Engineer: The target is an HhH-GPD domain-containing protein from leotiomyceta, possibly just one domain of it.

Target sequence: MAVRRSSRQAIQATQTPTSKARATIKQRDKKAQVSSEIKDPNATRSQKFERWKTDSQNSPFPKHTRPTPEECKVAYDWLDERHASDIEEELKDPDIPETIPNVLDAIVVALLSAATSWSNCKRAMASMRQNYGSVYAYDEIMRRGREELQETIRCGGLHVRKSKLIFEMLGQVEDRNGKGNWDLNYLFNMSDEEAMKELLKYKGIGPKCAFVVMNWCLKREGFTVDTHVYRLAKLWGWTPESATREKTQAHLEHRIPSELKFRLHFLMIQHGRKCEYCRGGSKSQEPCEVARLLKGKE

Starting minibinder sequence: MLSAAEISLMFTIAIRIFDRFSFVDPRAFNRVKRRLERARDRGGDFRALRRILTDFFFSDDDGDGFNNEFAVEFLLNRLLRLVRR

Backbone model:
């Protein structure tokens, strides 16, 4: 009795909040998350310090205590103020979603995109929006049955296989979470290994699909030491002068707080390309402001 | 246009990503990682990187059935954004 009298404005799927509202991916939002940790400093700061302390002991330079979390934050805030707009512009891509905030939604899009073009995937998604009101209307999709999903996504190709995979996935989620509970976002709080293993528990999700979800939704790229970051680390005293690139990579991976790694990587590269003092082949005699701040200048 | 340093960084980031998740399928992921390492060390270009990723996502050996043009293009565009800033 599809006519729900609900009744009123029944909001299905609990309006899985926002899965569709991909607000602009915000590197600043990740910074804001770091900044909001400052808004609640006693509890969050203490937890972050203990995690940092543990990670730091695994560095190839255990006696080299820099960067400290505070130094990372100082550099992050300074660099972000100067370079954020350049980075945000480069990360925009109107043809490829920057992120999907809900894990199950990302899984469903990944399944729809399998063995087809992105154009065909978008066509199937549009058909689902027309037929169900949303690609992510999981309660309605389950209620109306697999054969209806199969026909709804026919335009995207491989509709028999995809409808079966999606229904199996949704059924497994309900089996584990309870009927109507589509929330897999607890994966954001897991380590990479734990999150990947959790995804692989679902029949129909293999290593490639899980790999895509990990990188697209959970953004687990981390921090990478390139030639700019390598030079800046030495220039700022974050590594010993003797550090090789490989040991620099390992050291910074252990010293830089996890929540800063992704965006700080971009910010350092931008700065190392532009700053007259910090760039390769620098001819500047005066340290830039951030270099002075990090060298213990006032 | 990508410089040799930018392309080398794209390979390096991809190598790290496949290394981080190699526990999932060590044989397949380490094979891709080693292939990426060799291509980077030989000065491989963007086409070499795309080919290696395409071979991984279009392989039919894992029972996943996940041939995905989007996955290849998403990862390449992500790597490109990470290095072009």
């Amino acid at each position: 009795m599809a006519v729900r009298r609900s009744s009123r404005q029944a909001i299905q799927a609990t309006q899985t909040p926002t899965s569709k509202a991909r607000a602009t991916i915000k590197q600043r939002d990740k910074k804001a998350q770091v900044s909001s940790e400052i808004k609640d400093p006693n509890a969050t700061r203490s937890q972050k310090f203990e995690r940092w302390k543990t990670d730091s002991q695994n560095s190839p330079f255990p006696k080299h205590t820099r960067p400290t979390p505070e130094e990372c934050k100082v550099a992050y805030d300074w660099l972000d103020e100067r370079h954020a707009s350049d980075i945000e512009e480069e990360l925009k891509d109107p043809d490829i979603p920057e992120t999907i905030p809900n894990v199950l939604d990302a899984i469903v899009v990944a399944l729809l995109s399998a063995a087809t073009s992105w154009s065909n995937c978008k066509r199937a998604m549009a058909s689902m929006r027309q037929n169900y009101g949303s690609v992510y209307a999981y309660d309605e999709i389950m209620r109306r049955g697999r054969e209806e999903l199969q026909e709804t996504i026919r335009c995207g190709g491989l509709h028999v296989r995809k409808s079966k995979l999606i229904f199996e996935m949704l059924g497994q989620v309900e089996d584990r979470n309870g009927k109507g509970n589509w929330d897999l976002n607890y994966l954001f709080n897991m380590s990479d290994e734990e999150a990947m293993k959790e995804l692989l528990k679902y029949k129909g999700i293999g290593p490639k699909c899980a790999f895509v979800v990990m990188n697209w939704c959970l953004k687990r790229e981390g921090f990478t030491v390139d030639t700019h970051v390598y030079r800046l680390a030495k220039l700022w005293g974050w590594t010993p002068e003797s550090a090789t690139r490989e040991k620099t990579q390992a050291h910074l991976e252990h010293r830089i707080p996890s929540e800063l790694k992704f965006r700080l990587h971009f910010l350092m590269i931008q700065h190392g390309r532009k700053c007259e003092y910090c760039r390769g082949g620098s001819k500047s005699q005066e340290p830039c402001e951030v270099a002075r701040l990090l060298k213990g200048k006032e | 246009m990508l410089s040799a340093a930018e392309i080398s960084l794209m390979f390096t980031i991809a190598i790290r990503i496949f290394d981080r998740f190699s526990f999932v399928d060590p044989r397949a992921f380490n094979r891709v990682k080693r292939r990426l390492e060799r291509a980077r060390d030989r000065g491989g270009d963007f086409r070499a990187l795309r080919r290696i990723l395409t071979d991984f996502f279009f392989s039919d050996d894992d029972g996943d059935g996940f041939n995905n043009e989007f996955a290849v293009e998403f990862l390449l565009n992500r790597l490109l954004r990470l290095v072009r800033r």

Analyst: All structures and binding changes here are computational predictions, not experimental observations.

Engineer: The first trial changes the binder's isoleucine 13 to valine. Ile13, in helix 1, rests against the target's Thr224. Is predicted binding worse or better?

Analyst: Neither; it is about the same, so the starting design remains the reference. The shorter valine finds no lasting partner, which suggests the Thr224 contact contributes little.

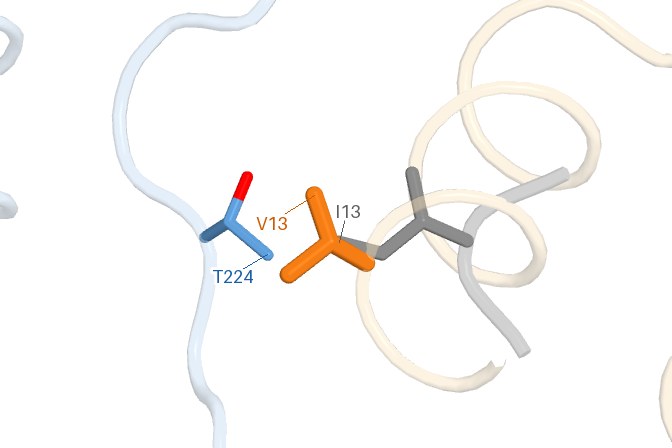
Isoleucine 13 to valine beside target Thr224, with the old side chain gray, the new one orange and target residues blue. Dashes in these pictures mark polar contacts in a single prediction; the discussion ignores those that don't recur across predictions.

Engineer: Leu75, in the binder's helix 4, only grazes target Phe211. Mutating leucine 75 to phenylalanine would impair recognition. True?

Analyst: Not true; recognition is predicted to improve, and this becomes the reference. Phe75 packs against Phe211 as the pose shifts. Its larger ring probably fills hydrophobic space that leucine hardly reaches.

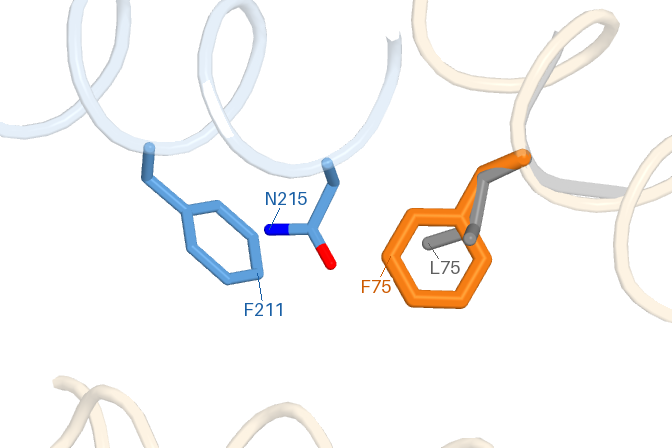
Leucine 75 to phenylalanine, with target Phe211 and Asn215.

Engineer: In helix 1, binder Phe18 also lies against target Phe211, while Asp19 has no stable partner. Are phenylalanine 18 to methionine and aspartate 19 to alanine together likely to make the binder stickier?

Analyst: No, it is predicted to be less sticky, so both are dropped. Met18 still meets Phe211, and Ala19 brushes target Trp52. A flexible chain may suit Phe211 less than a ring, but the two effects can't be separated.

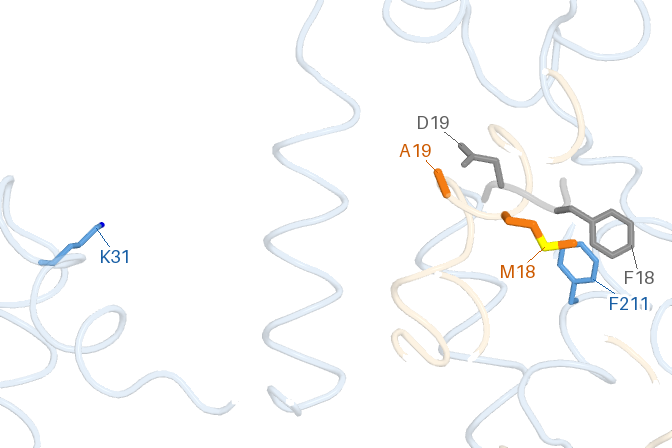
Phenylalanine 18 to methionine and aspartate 19 to alanine, with target Phe211 and Lys31.

Engineer: The binder's loop residue Asn68 touches and hydrogen-bonds to target Ser113. Is asparagine 68 to serine predicted to improve on the reference?

Analyst: Yes, it is a predicted improvement and is carried forward. Ser68 keeps the same interactions, so contacts alone don't explain the gain. Perhaps a shorter hydrogen-bonding side chain lets the loop settle more comfortably.

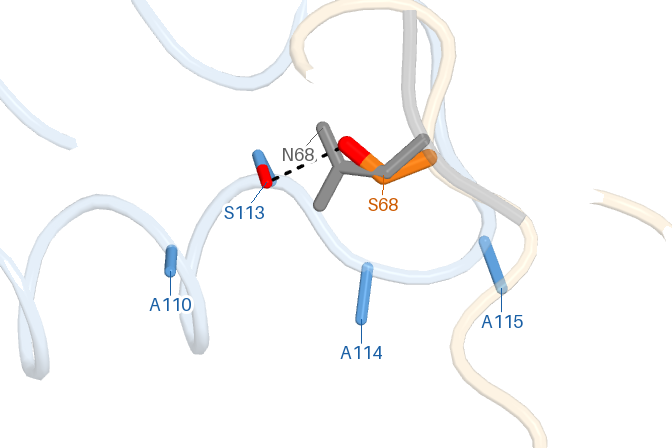
Asparagine 68 to serine, with target Ala110, Ser113, Ala114 and Ala115.

Engineer: Binder Phe21, in helix 1, contacts target Asp192, Met196, Phe211, Met214 and Arg220. Phe70, in helix 4, contacts target Ile96, Ser113, Trp118 and Trp216. Suppose we have phenylalanine 21 to leucine and phenylalanine 70 to tryptophan. Would this be a poorer binder?

Analyst: Yes, far poorer in the prediction, and the reference stands. Trp70 keeps its neighbors and adds target Val212, but Leu21 retains only Phe211 and Met214. An underfilled site at 21 is a plausible cause, though tryptophan's bulk could also hurt.

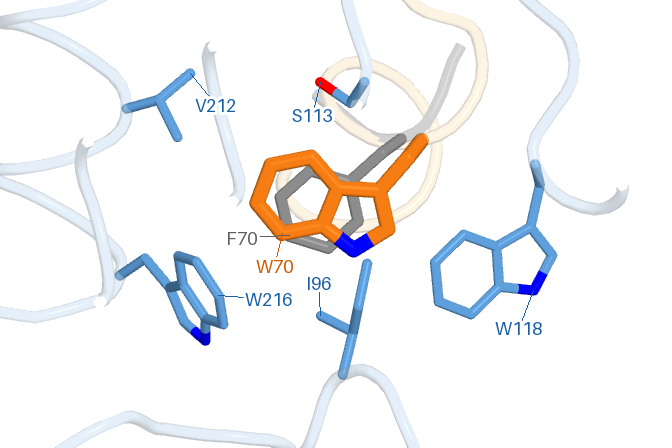
Phenylalanine 70 to tryptophan, with target Ile96, Ser113, Trp118, Val212 and Trp216.

Engineer: Val24, in a binder loop, sits against target Met196 and Pro207. Is valine 24 to phenylalanine expected to enhance or reduce affinity?

Analyst: It is expected to reduce it, so valine stays. Phe24 additionally reaches target Leu200, but the pose moves and binder Phe75 loses contact with target Asn215. Accommodating the ring may cost more than it earns.

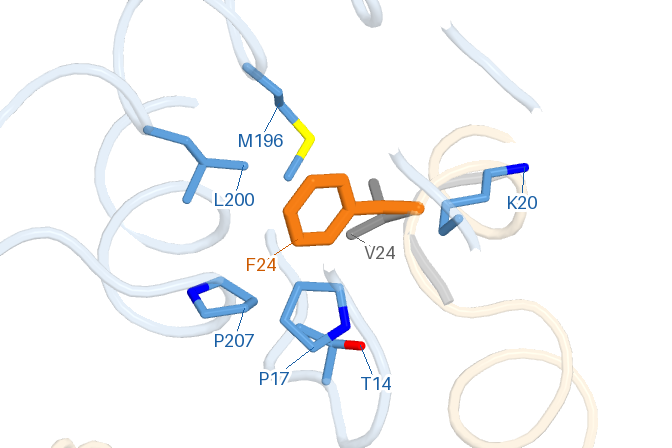
Valine 24 to phenylalanine, with target Met196, Leu200 and Pro207.

Engineer: Next come phenylalanine 21 to glutamine, at that site around target Met196 and Phe211, and phenylalanine 56 to leucine. Binder Phe56, in helix 3, lies against target Lys208 and Phe211. Is binding worse or better?

Analyst: The prediction is much worse, and neither is kept. Gln21 touches Phe211 and hydrogen-bonds to target Asn215 but loses its other neighbors, while Leu56 only skims Lys208. The new polar bond probably cannot repay the packing lost at both positions.

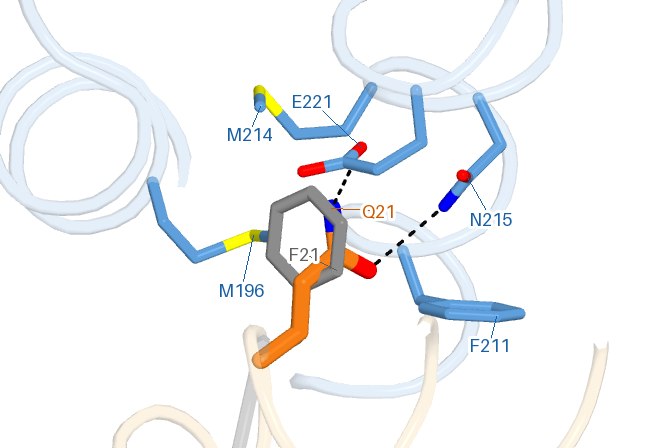
Phenylalanine 21 to glutamine, with target Met196, Phe211, Met214, Asn215 and Glu221.

Engineer: Binder Phe18 contacts target Phe211, and Ala71, in helix 4, just reaches target Val212. Phenylalanine 18 to methionine with alanine 71 to phenylalanine would impair recognition. True?

Analyst: True, it is predicted to be impaired, so the reference holds. Met18 keeps Phe211, and Phe71 meets target Ala110, Lys208, Cys209 and Val212. Binder Phe66 loses Ala110 and Phe57 loses Val212, suggesting the new ring crowds its own neighbors. Met18, common to both pairs containing it, may also be responsible.

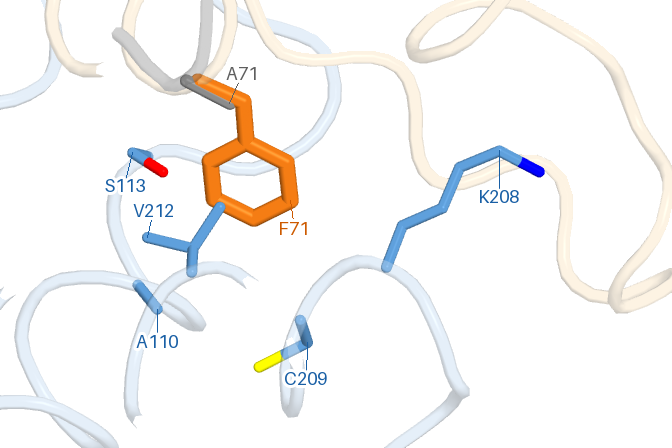
Alanine 71 to phenylalanine, with target Ala110, Lys208, Cys209 and Val212.

Engineer: Binder Phe56 contacts target Lys208 and Phe211. Loop residue Phe66 nestles among target Ala110, Ala114, Lys208, Cys209 and Val212, with a backbone hydrogen bond to Ala115. Are phenylalanine 56 to tyrosine and phenylalanine 66 to histidine likely to make the binder stickier?

Analyst: No, it is modelled as far less sticky, and both are discarded. Tyr56 preserves its packing and makes a backbone hydrogen bond to Lys208. His66 loses Val212 and the Ala115 bond. A polar ring likely fits this mostly hydrophobic pocket poorly, although histidine isn't tested alone.

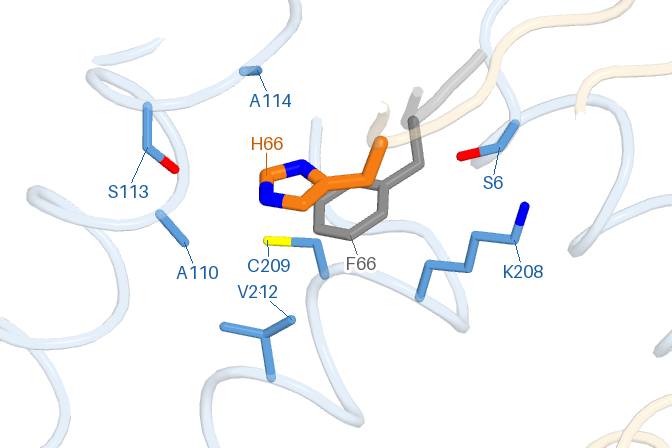
Phenylalanine 66 to histidine, with target Ala110, Ala114, Lys208, Cys209 and Val212.

Engineer: Binder Phe21 still contacts target Asp192, Met196, Phe211, Met214 and Arg220. Is phenylalanine 21 to methionine, by itself, predicted to improve on the reference?

Analyst: No, it is a predicted step backward, so phenylalanine stays. Met21 loses Met196 while keeping the rest. Leucine and glutamine lose Met196 too, so the broad, rigid ring seems to span this site best.

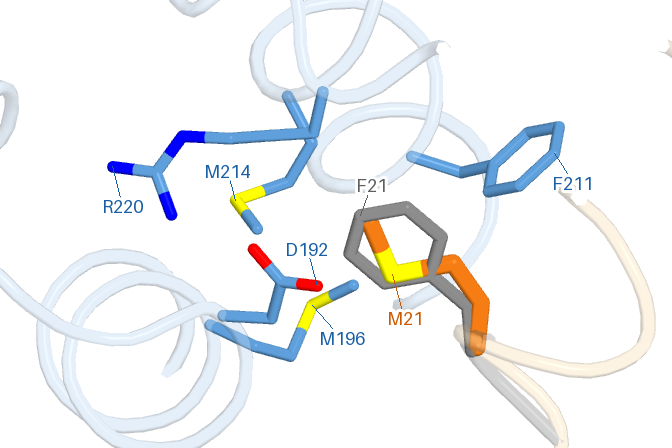
Phenylalanine 21 to methionine, with target Asp192, Met196, Phe211, Met214 and Arg220.

Engineer: Leu82, late in the binder's helix 4, touches target Glu221 and Phe262. Suppose we change leucine 82 to lysine. Would the binder be poorer?

Analyst: No, it is predicted to be about as good, and the reference is unchanged. Lys82 gives up Phe262 but forms a salt bridge with Glu221, possibly an even trade at a tolerant position.

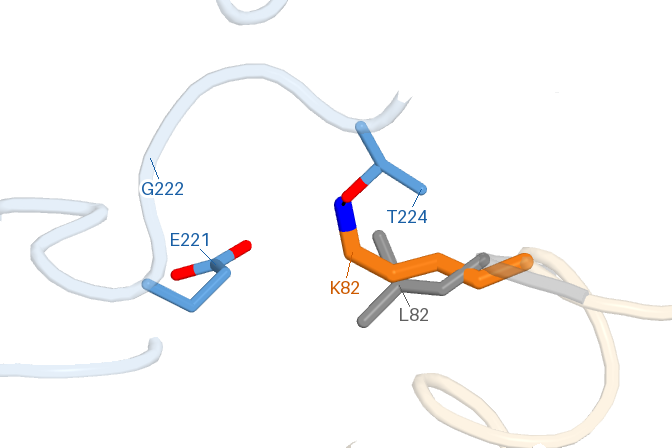
Leucine 82 to lysine, with target Glu221, Gly222 and Thr224.

Engineer: Binder Phe66 occupies the pocket by target Ala110 and Cys209, and Leu80, in helix 4, contacts target Glu90 and Leu91. Is phenylalanine 66 to glutamine with leucine 80 to phenylalanine expected to enhance or reduce affinity?

Analyst: It is expected to reduce it sharply, so neither survives. Gln66 keeps only a glancing contact with target Lys208, and Phe80 has no steady partner. As with histidine, a polar residue at 66 probably serves the pocket badly, though the change at 80 may contribute.

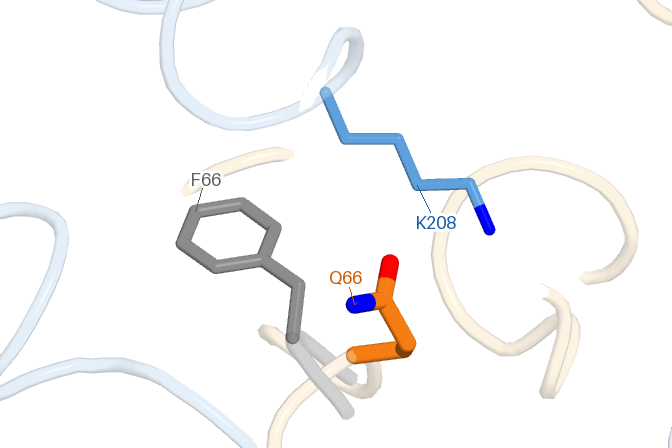
Phenylalanine 66 to glutamine, with target Lys208.

Engineer: In helix 4, binder Glu73 brushes target Ile96, and Arg84 forms a salt bridge with target Glu90. Is binding worse or better with glutamate 73 to arginine and arginine 84 to tyrosine?

Analyst: It is predicted to be better, making this the reference. Arg73 pairs with target Asp93 and leans on Trp118. Tyr84 trades the salt bridge for packing against target Phe266, Ile269 and Gln270. Either complementary charge or added hydrophobic contact could account for the gain.

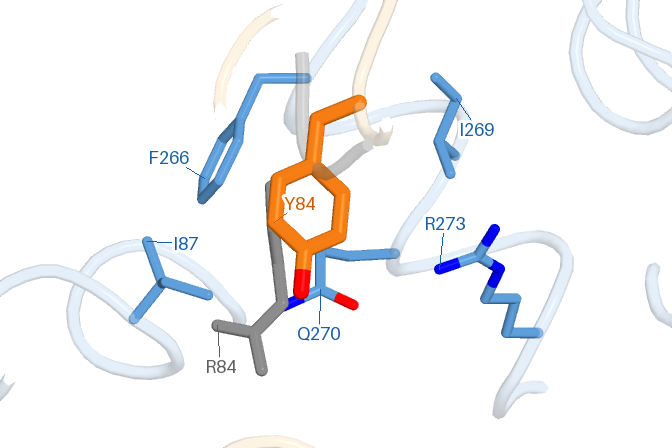
Arginine 84 to tyrosine, with target Phe266, Ile269, Gln270 and Arg273.

Engineer: The binder's loop residue Pro26 has no lasting target contact, and Leu82 now touches target Phe223. Proline 26 to threonine with leucine 82 to arginine would impair recognition. True?

Analyst: Not true; predicted recognition improves, and both join the reference. Neither new residue contacts the target steadily, so the cause seems indirect. The pose shifts, bringing binder Phe29 against target Pro207 and Lys208, and binder Asp64 against target Gly206.

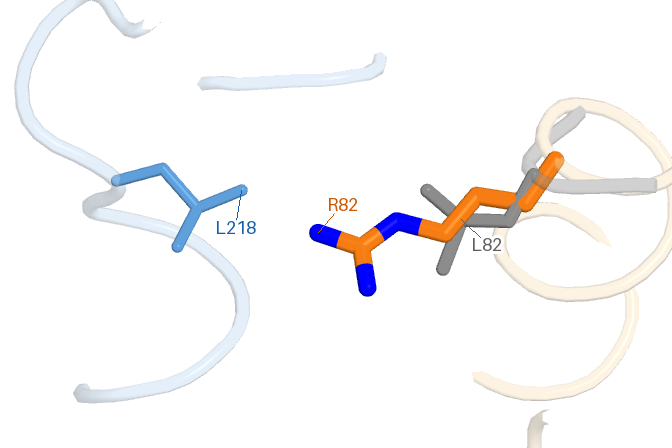
Leucine 82 to arginine, with target Leu218.

Engineer: Binder Arg20, in helix 1, forms a salt bridge with target Asp192. Phe74, in helix 4, contacts target Ile96, Val212, Asn215 and Trp216. Are arginine 20 to tyrosine and phenylalanine 74 to isoleucine likely to make the binder stickier?

Analyst: No, the prediction is far less sticky, and both are set aside. Tyr20 hydrogen-bonds to Asp192 and spreads across target Trp52, Arg220, Glu221 and Gly222, but the charge pairing is gone. Ile74 loses Val212 and Asn215. Either loss might outweigh the added contacts.

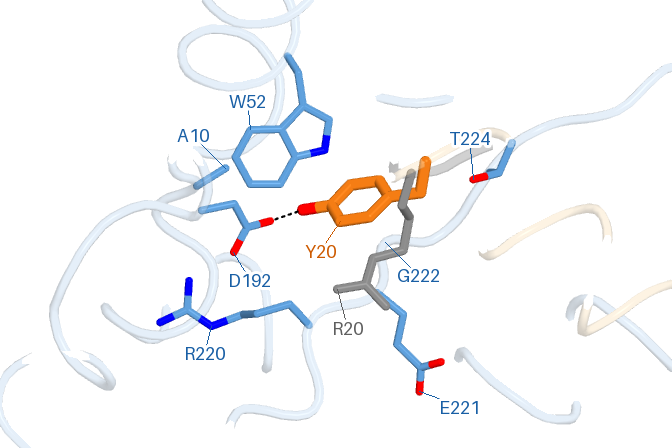
Arginine 20 to tyrosine, with target Trp52, Asp192, Arg220, Glu221 and Gly222.

Engineer: The binder's loop residue Phe23 covers target Asp192, Glu193 and Met196, while Ala71 grazes target Val212. Are phenylalanine 23 to methionine and alanine 71 to valine predicted to improve on the reference?

Analyst: No, they are a large predicted step backward and are dropped. Met23 loses Met196. Val71 presses against Val212 and target Trp216, while binder Phe74 loses Val212 and target Asn215. Crowding at 71 would echo the phenylalanine trial there, but neither mutation is isolated.

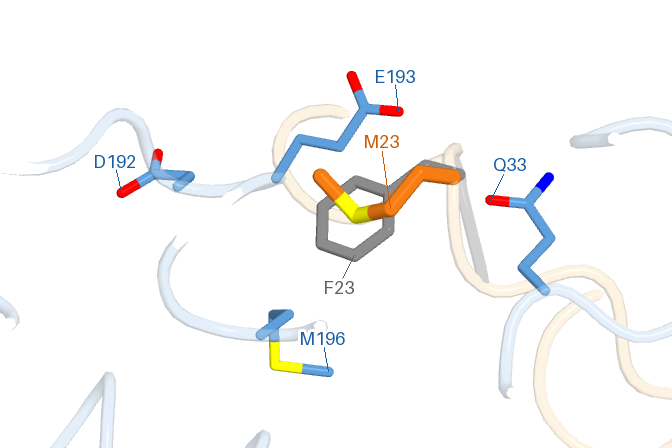
Phenylalanine 23 to methionine, with target Asp192, Glu193 and Met196.

Engineer: Which design is best overall?

Analyst: The one carrying Thr26, Ser68, Arg73, Phe75, Arg82 and Tyr84. It is predicted to bind far better than the start, with a confidently modelled interface.

Final sequence: MLSAAEISLMFTIAIRIFDRFSFVDTRAFNRVKRRLERARDRGGDFRALRRILTDFFFSDDDGDGFNSEFAVRFFLNRLLRRVYR

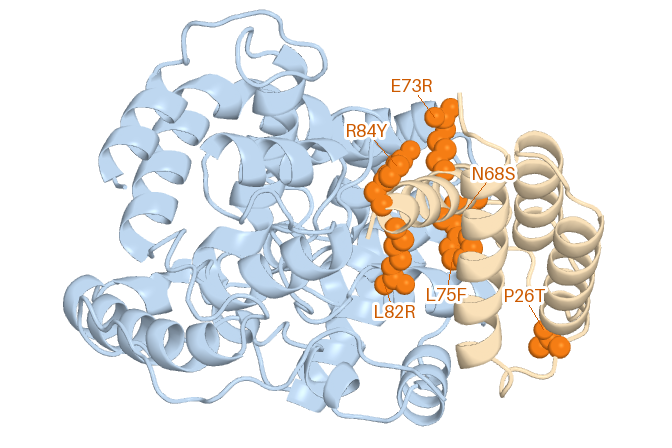
The final complex, with the target pale blue, the binder pale orange and side chains that differ from the start as orange spheres.

Engineer: What does this target want from a binder?

Analyst: The predictions favor aromatic packing around the target's helix from Pro207 to Trp216. Binder phenylalanines 18, 21, 29, 56, 57 and 75 gather around target Phe211, with single mutations supporting the rings at 21 and 75. Binder Phe23 covers target Met196, Phe66 fills the pocket by target Ala110 and Cys209, and Phe70 and Phe74 meet target Trp216.

Polar contacts frame this core: binder Ser59 and Asp64 hydrogen-bond to target Lys208, Arg20 pairs with target Asp192, and a small serine at 68 suits target Ser113. Binder positions 13 and 82 appear tolerant. Arg73 and Tyr84 help as a pair, though only Arg73's contact with target Trp118 persists in the final model.

The predictions argue against replacing the ring at 21 or putting one at 24. Less directly, since the evidence comes from paired mutations, they disfavor polar residues at 66, bulk at 71, and nonaromatic substitutes at 18, 23, 56 and 74.